Interviewer: What is the target, and where does the binder sit?

Designer: It is the copper chaperone PCu(A)C from Brevundimonas. The site spans several strands, their neighboring loops and a short stretch of helix, and a 66-residue minibinder meets it with two helices. Every structure and outcome here is computed, not measured.

Interviewer: The target sequence is: MFKRALTLTASLAMLAASPAIAEEPASAGPLDLTRRIVASSGAAGEDSAGYVRIRNGSPVADELVGVSCACAERVEFHRINRGPDGVSMDADPIWIVPGRGTLEVRPGSDLHFMLIRFDPTEAAAGQVRLTFRFRDAGAVEADFALTGDSRAAWAAFD

The starting binder is: GLSPDEIELIIEIYRTLARHARRRAAGLTGAAAERDRRQDRELAFYLRVNFGITVETALRIFLANQ

Computed backbone of the complex, before any changes:
């Protein structure tokens, strides 16, 4: 009735399935934004990263042309390029959302948003609000969950 | 756990950082050296935010997969 019984119970509880992350809907016309996370790394004023999945129900491709947040000086689109001279990270000014397809900006992929001089104190209830601007679908505001572990948070969505 | 593709990317990132260090040791200066330093910072940032790892951990992964 002992420290070991408590420890064992805690270990068993930690082996329980992690709850899936539920998200409020975020749509811009035919576009659905899901798996919305922002890394909560470092001190205020350091750069951070954001991730999202954007599904397009329209047969016509669209373009993500801008992202902004009160939580950052600016948001840049970045791509990892792999080539014979090594790996580079390059700014990429426009991302395509394929017609009847998906743009997946996930941790560990070649794409992410870079939130320049990120201020996590702008968060409310563990979320920051980003504005996405699409060429055809227009603007949408969406709440992004802060996370200390981007890969685990991304995997927790279902 | 890291997928095989993710491990390969981490190895390639470390190899790039090592190449830049060798170029600097060989006397690279000026705009090219500044470009290398900027890329080094961005790649270290990528390791941290995407994988939660340091350059030192990337080195250990590289060595373990030789």
């Amino acid at each position: 009735m002992f420290k070991r019984a408590l420890t064992l119970t805690a270990s068993l509880a930690m082996l329980a399935a992690s709850p899936a992350i539920a998200e409020e809907p975020a749509s811009a016309g035919p576009l659905d934004l899901t798996r919305r996370i922002v890394a909560s790394s470092g001190a205020a004023g350091e750069d951070s990263a954001g991730y999202v999945r954007i599904r397009n129900g329209s047969p016509v491709a669209d373009e993500l042309v801008g992202v902004s947040c009160a939580c950052a000086e600016r948001v840049e689109f970045h791509r990892i390029n792999r080539g014979p001279d090594g790996v580079s990270m390059d700014a990429d000014p426009i991302w395509i959302v394929p017609g009847r397809g998906t743009l997946e900006v996930r941790p560990g992929s070649d794409l992410h948003f870079m939130l320049i001089r990120f201020d996590p104190t702008e968060a409310a209830a563990g979320q920051v609000r980003l504005t996405f601007r699409f060429r055809d679908a227009g603007a949408v505001e969406a709440d992004f969950a802060l996370t200390g572990d981007s890969r685990a948070a991304w995997a927790a969505f279902d | 756990g890291l997928s095989p593709d993710e491990i390969e990317l981490i190895i390639e990132i470390y190899r790039t950082l090592a190449r830049h260090a060798r170029r600097r040791a060989a006397g690279l200066t000026g705009a090219a050296a500044e470009r290398d330093r900027r890329q080094d910072r961005e790649l270290a940032f990528y390791l941290r935010v995407n994988f939660g790892i340091t350059v030192e951990t990337a080195l250990r992964i590289f060595l373990a997969n030789q």

Each candidate is compared with the reference, the best design so far. What does the binder mutation I13→R do?

Designer: It is predicted to weaken binding. I13, on helix 1, rests against target V87. Arginine would put a charge at that hydrophobic contact, a plausible cost, but the modelled complex is too uncertain to show where it goes.

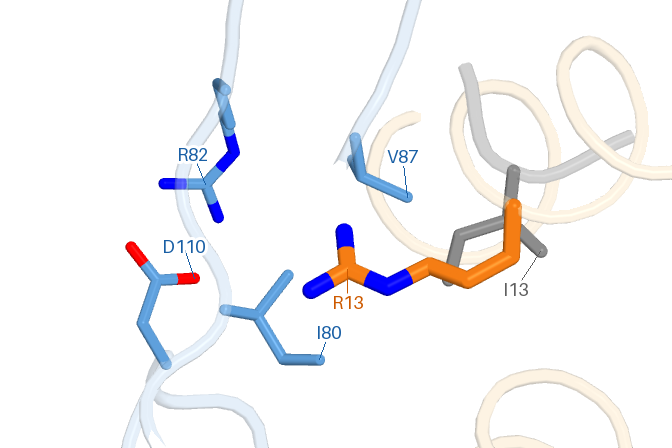
I13→R, with the old side chain in gray, the new one in orange, and target I80, R82, V87 and D110 in blue. In every panel, a dashed line is a polar contact in that particular model; the text counts only contacts that most of the models share.

Interviewer: What about V49→Y, on helix 2?

Designer: The calculation favors it, and it becomes the reference. Valine contacts target A49 and makes a backbone hydrogen bond to target S150. Tyrosine lacks that bond here but reaches target A39 as well as A49, so the ring probably covers these small side chains more fully.

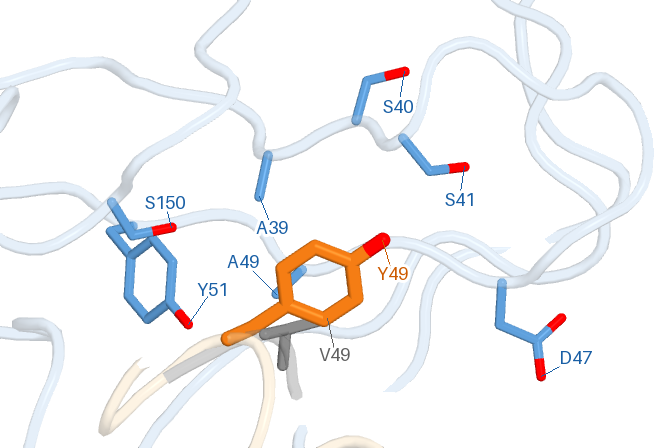
V49→Y beside target A39, A49 and S150.

Interviewer: And E12→N with R19→Y, both on helix 1?

Designer: That candidate underperforms in silico. Binder E12 forms a salt bridge with target R82, whereas asparagine only grazes target V87. Binder R19 brushes target D85, and tyrosine finds no lasting partner. The lost bridge is a likely cause, though the mutations are not separated.

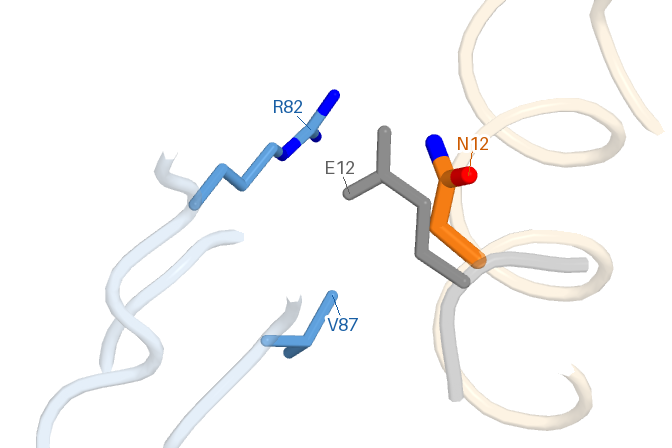
E12→N near target R82 and V87.

Interviewer: How does L9→I with E12→D fare?

Designer: It is a poorer predicted binder. On helix 1, isoleucine lies against target R82 as leucine does, and the shorter aspartate keeps the salt bridge to it. The contacts don't explain the decline.

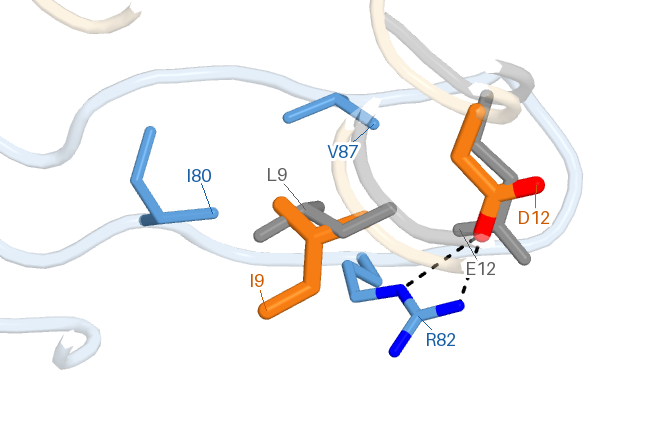
L9→I and E12→D with target I80, R82 and V87.

Interviewer: What happens with R41→Y?

Designer: It is predicted to strengthen binding greatly and is carried forward. Arginine at this helix 2 position has no stable partner, while tyrosine hydrogen-bonds to target D47. Binder Y49 also gains contact with target S40 and a bond to the target's S41 backbone, and binder Y46 meets target H112. The benefit may therefore spread along the helix.

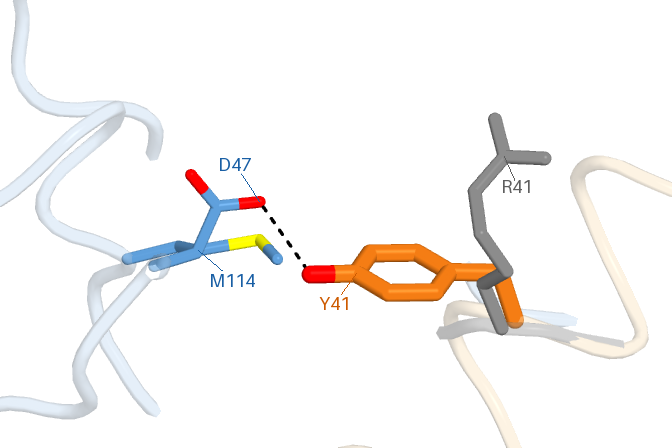
R41→Y with target D47 and M114.

Interviewer: What about L9→Y together with E42→W?

Designer: The pair is predicted to be tolerated without gain, so the reference stays. Binder L9 touches target R82 and V87; tyrosine touches target I80 and R82 and hydrogen-bonds to target D110. On helix 2, tryptophan keeps glutamate's contact with target M89 and adds target H78 and D90. A broader footprint need not improve the prediction.

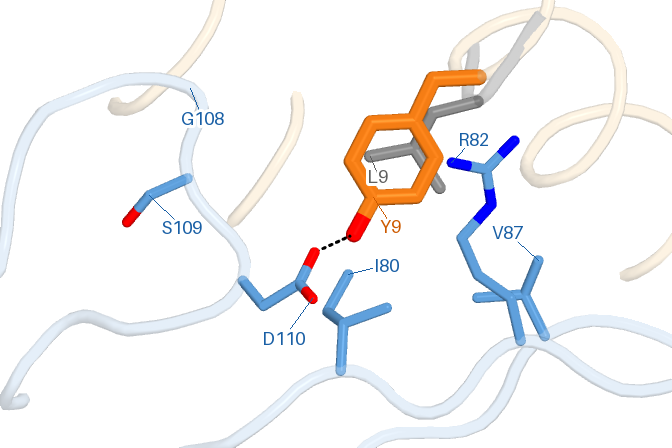
L9→Y among target I80, R82, V87 and D110.

Interviewer: And R19→Q with N50→D?

Designer: This candidate outperforms in silico, and both mutations join the reference. Glutamine gives up the hydrogen bond that binder R19 now makes to the target's D85 backbone. On helix 2, aspartate keeps asparagine's bonds to target Y51, G108 and R151, adds one to target H112, and touches target P107. A carboxylate accepts hydrogen bonds well, which may suit this polar pocket, but neither mutation can take sole credit.

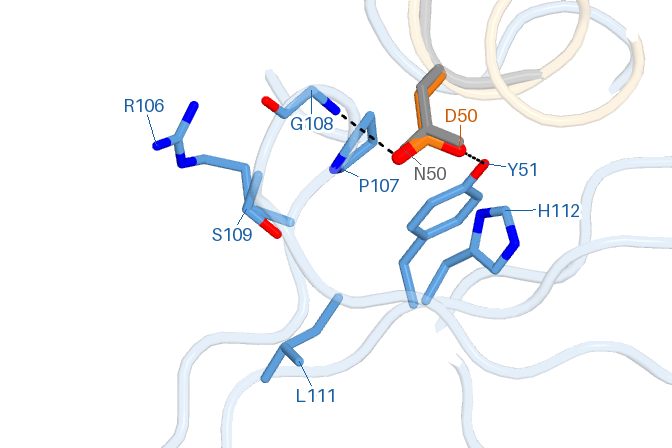
N50→D amid target Y51, P107, G108 and H112.

Interviewer: What comes of E12→W with F45→L?

Designer: The calculation disfavors it. Tryptophan loses the salt bridge to target R82 and merely skims target V87. Binder F45, on helix 2, spreads across target D47, S48, A49, H112 and M114, of which the smaller leucine reaches only M114. Either loss could be responsible.

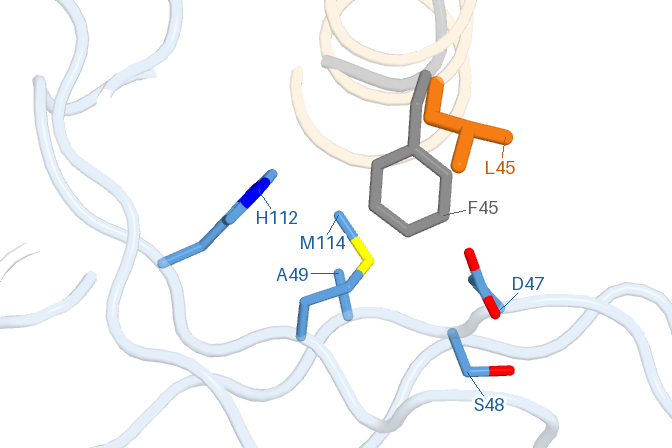
F45→L with target D47, S48, A49, H112 and M114.

Interviewer: How about E42→K with Y49→F?

Designer: Predicted binding is about unchanged, and neither is kept. Lysine removes a negative charge near target E76, stays against target M89 and adds target H78. Phenylalanine still covers target A39, S40 and A49 but loses the bond to the target's S41 backbone. The ring may matter more than its hydroxyl, unless the mutations offset each other.

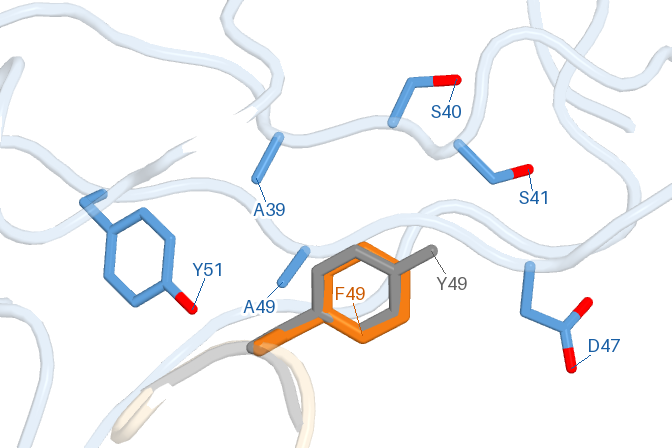
Y49→F beside target A39, S40, S41 and A49.

Interviewer: What does I13→Y do?

Designer: It is predicted to be severely damaging. Tyrosine keeps isoleucine's contact with target V87 and adds target I80, but binder L9 leaves V87 and binder Y46 loses its bond to the target's G108 backbone. The bulkier ring seems to unsettle its neighbors.

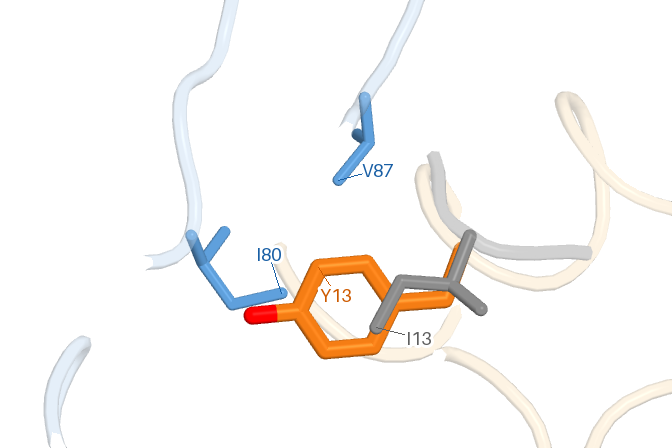
I13→Y with target I80 and V87.

Interviewer: And E42→L?

Designer: The calculation is indifferent, so glutamate stays. Leucine keeps the contact with target M89, adds target M114 and removes the like charge near target E76. That repulsion apparently costs little.

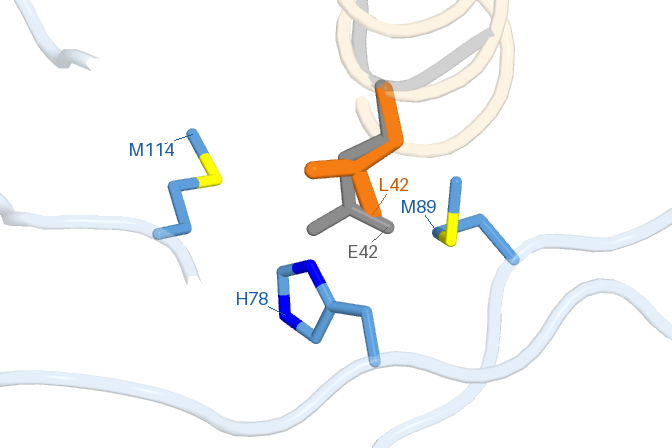
E42→L near target H78, M89 and M114.

Interviewer: How does E8→L fare, on helix 1?

Designer: It is predicted to be tolerated, with no advantage over the reference. Both side chains only brush target R82, which suggests a position at the fringe of the interface.

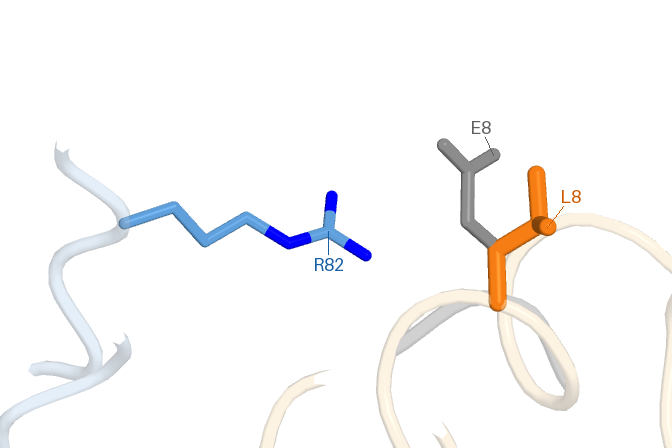
E8→L with target R82.

Interviewer: What about F51→H, on helix 2?

Designer: It performs about like the reference in silico and is not kept. Either ring lies against target G108. Binder Y46 loses its bond to that glycine's backbone, and binder R48 its salt bridge with target E46, without an evident penalty.

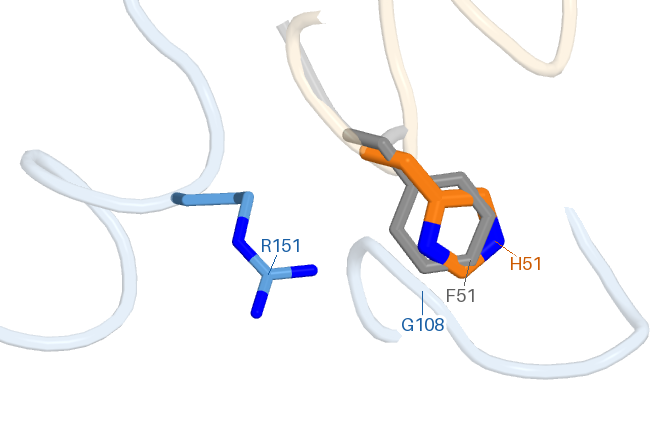
F51→H beside target G108 and R151.

Interviewer: And L9→W with Q39→N?

Designer: Together they are predicted to weaken binding. Tryptophan keeps leucine's contacts with target R82 and V87 and extends to target I80 and N81. On helix 2, asparagine, like glutamine, touches target S88 and bonds to the target's M89 backbone, and it adds a bond to the V87 backbone. These gains leave the outcome unexplained.

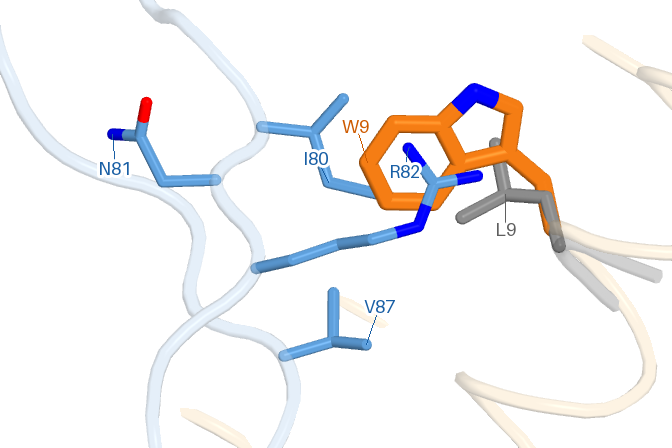
L9→W among target I80, N81, R82 and V87.

Interviewer: What happens with L2→V?

Designer: The calculation neither favors nor disfavors it, and the reference stands. In the binder's opening loop, either residue makes only glancing contact with target R151. The backbone of binder G1 gains a bond to that arginine, to no clear effect.

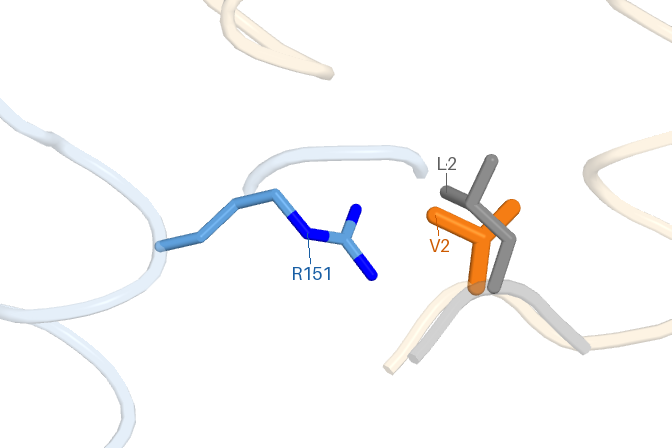
L2→V with target R151.

Interviewer: How about D50→T?

Designer: That makes a poorer predicted binder. Threonine stays against target P107 and G108 but loses aspartate's hydrogen bonds to target Y51, H112, G108 and R151. Binder Y46 and F51 lose contacts too. A short, branched alcohol seems unable to replace the carboxylate.

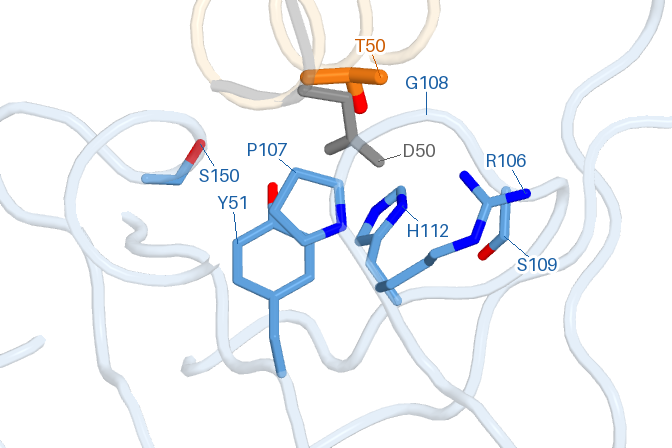
D50→T amid target Y51, P107, G108 and H112.

Interviewer: What comes of L43→Y with Y49→M?

Designer: It underperforms heavily in silico. Binder L43, on helix 2, hardly reaches the target, whereas tyrosine presses against target V87 and M89 and bonds to the backbone along that stretch. Meanwhile binder L9 and I13 leave V87, and binder E12 loses its bridge to target R82, which binder E8 picks up. Methionine gives up target S40 and the bond to target S41. A displaced helix 1, the missing ring at position 49, or both could be responsible.

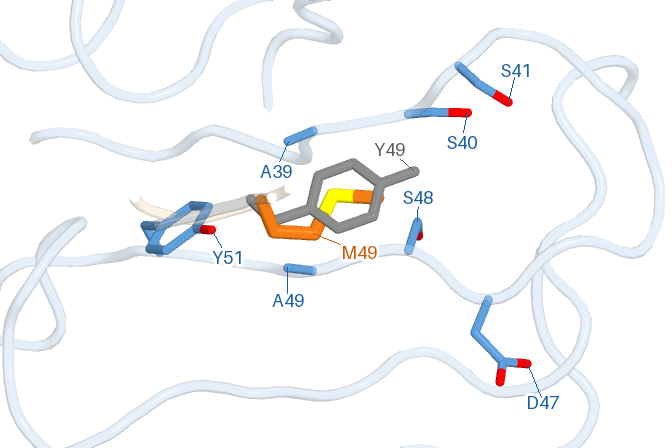
Y49→M beside target A39, S40, S41 and A49.

Interviewer: And D50→L?

Designer: The calculation strongly disfavors it. Leucine sits against target Y51, P107 and H112 and has a backbone bond with target G108, but its side chain cannot make aspartate's hydrogen bonds. It probably covers polar groups without giving them a partner.

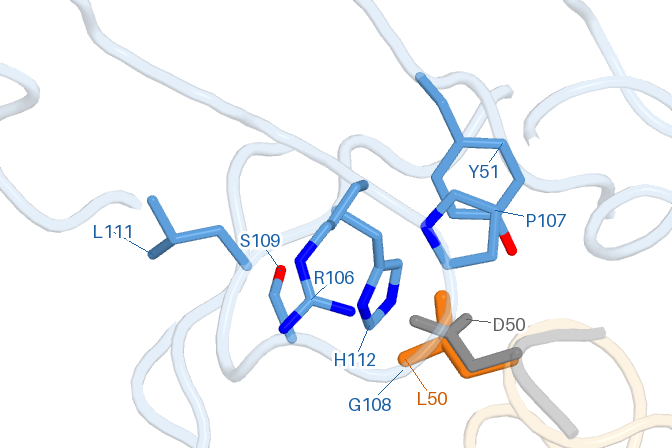
D50→L amid target Y51, P107, G108 and H112.

Interviewer: Which design is best overall?

Designer: The one carrying V49→Y, R41→Y, R19→Q and N50→D. It is a far better predicted binder than the start, with a confidently modelled interface. Its sequence is: GLSPDEIELIIEIYRTLAQHARRRAAGLTGAAAERDRRQDYELAFYLRYDFGITVETALRIFLANQ

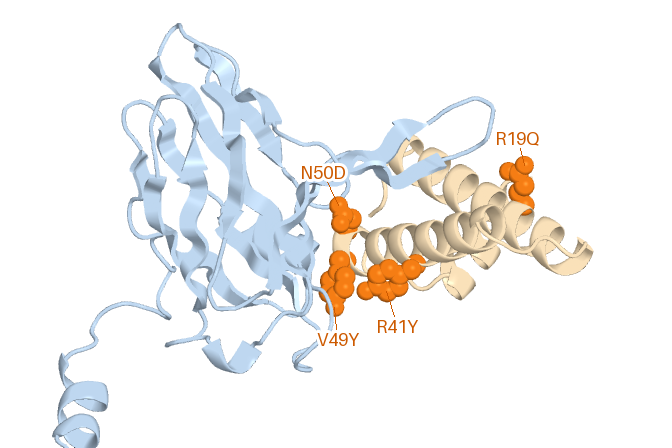
The final complex, with the target in pale blue, the binder in pale orange and side chains that differ from the start as orange spheres.

Interviewer: What does this target want from a binder?

Designer: The predictions favor aromatic side chains along helix 2, together with a polar anchor. Binder Y41 bonds to target D47, and a ring at binder position 49 covers target A39, S40 and A49. Binder D50 bonds to target Y51 and H112; threonine there is disfavored, and leucine strongly so. Binder F45 and Y46 contact the surface around target H112, though F45 changes only alongside another mutation and Y46 is never varied.

On helix 1, the predictions favor isoleucine at position 13 against target V87, over arginine or tyrosine. They also point to keeping binder E12 opposite target R82, since every candidate replacing it underperforms, although each carries a second mutation. Binder positions 2, 8, 42 and 51 appear to tolerate the substitutions tried. Extra bulk near target I80 and V87 is best avoided, because it adds contacts without improving predicted binding, and several such candidates fare worse.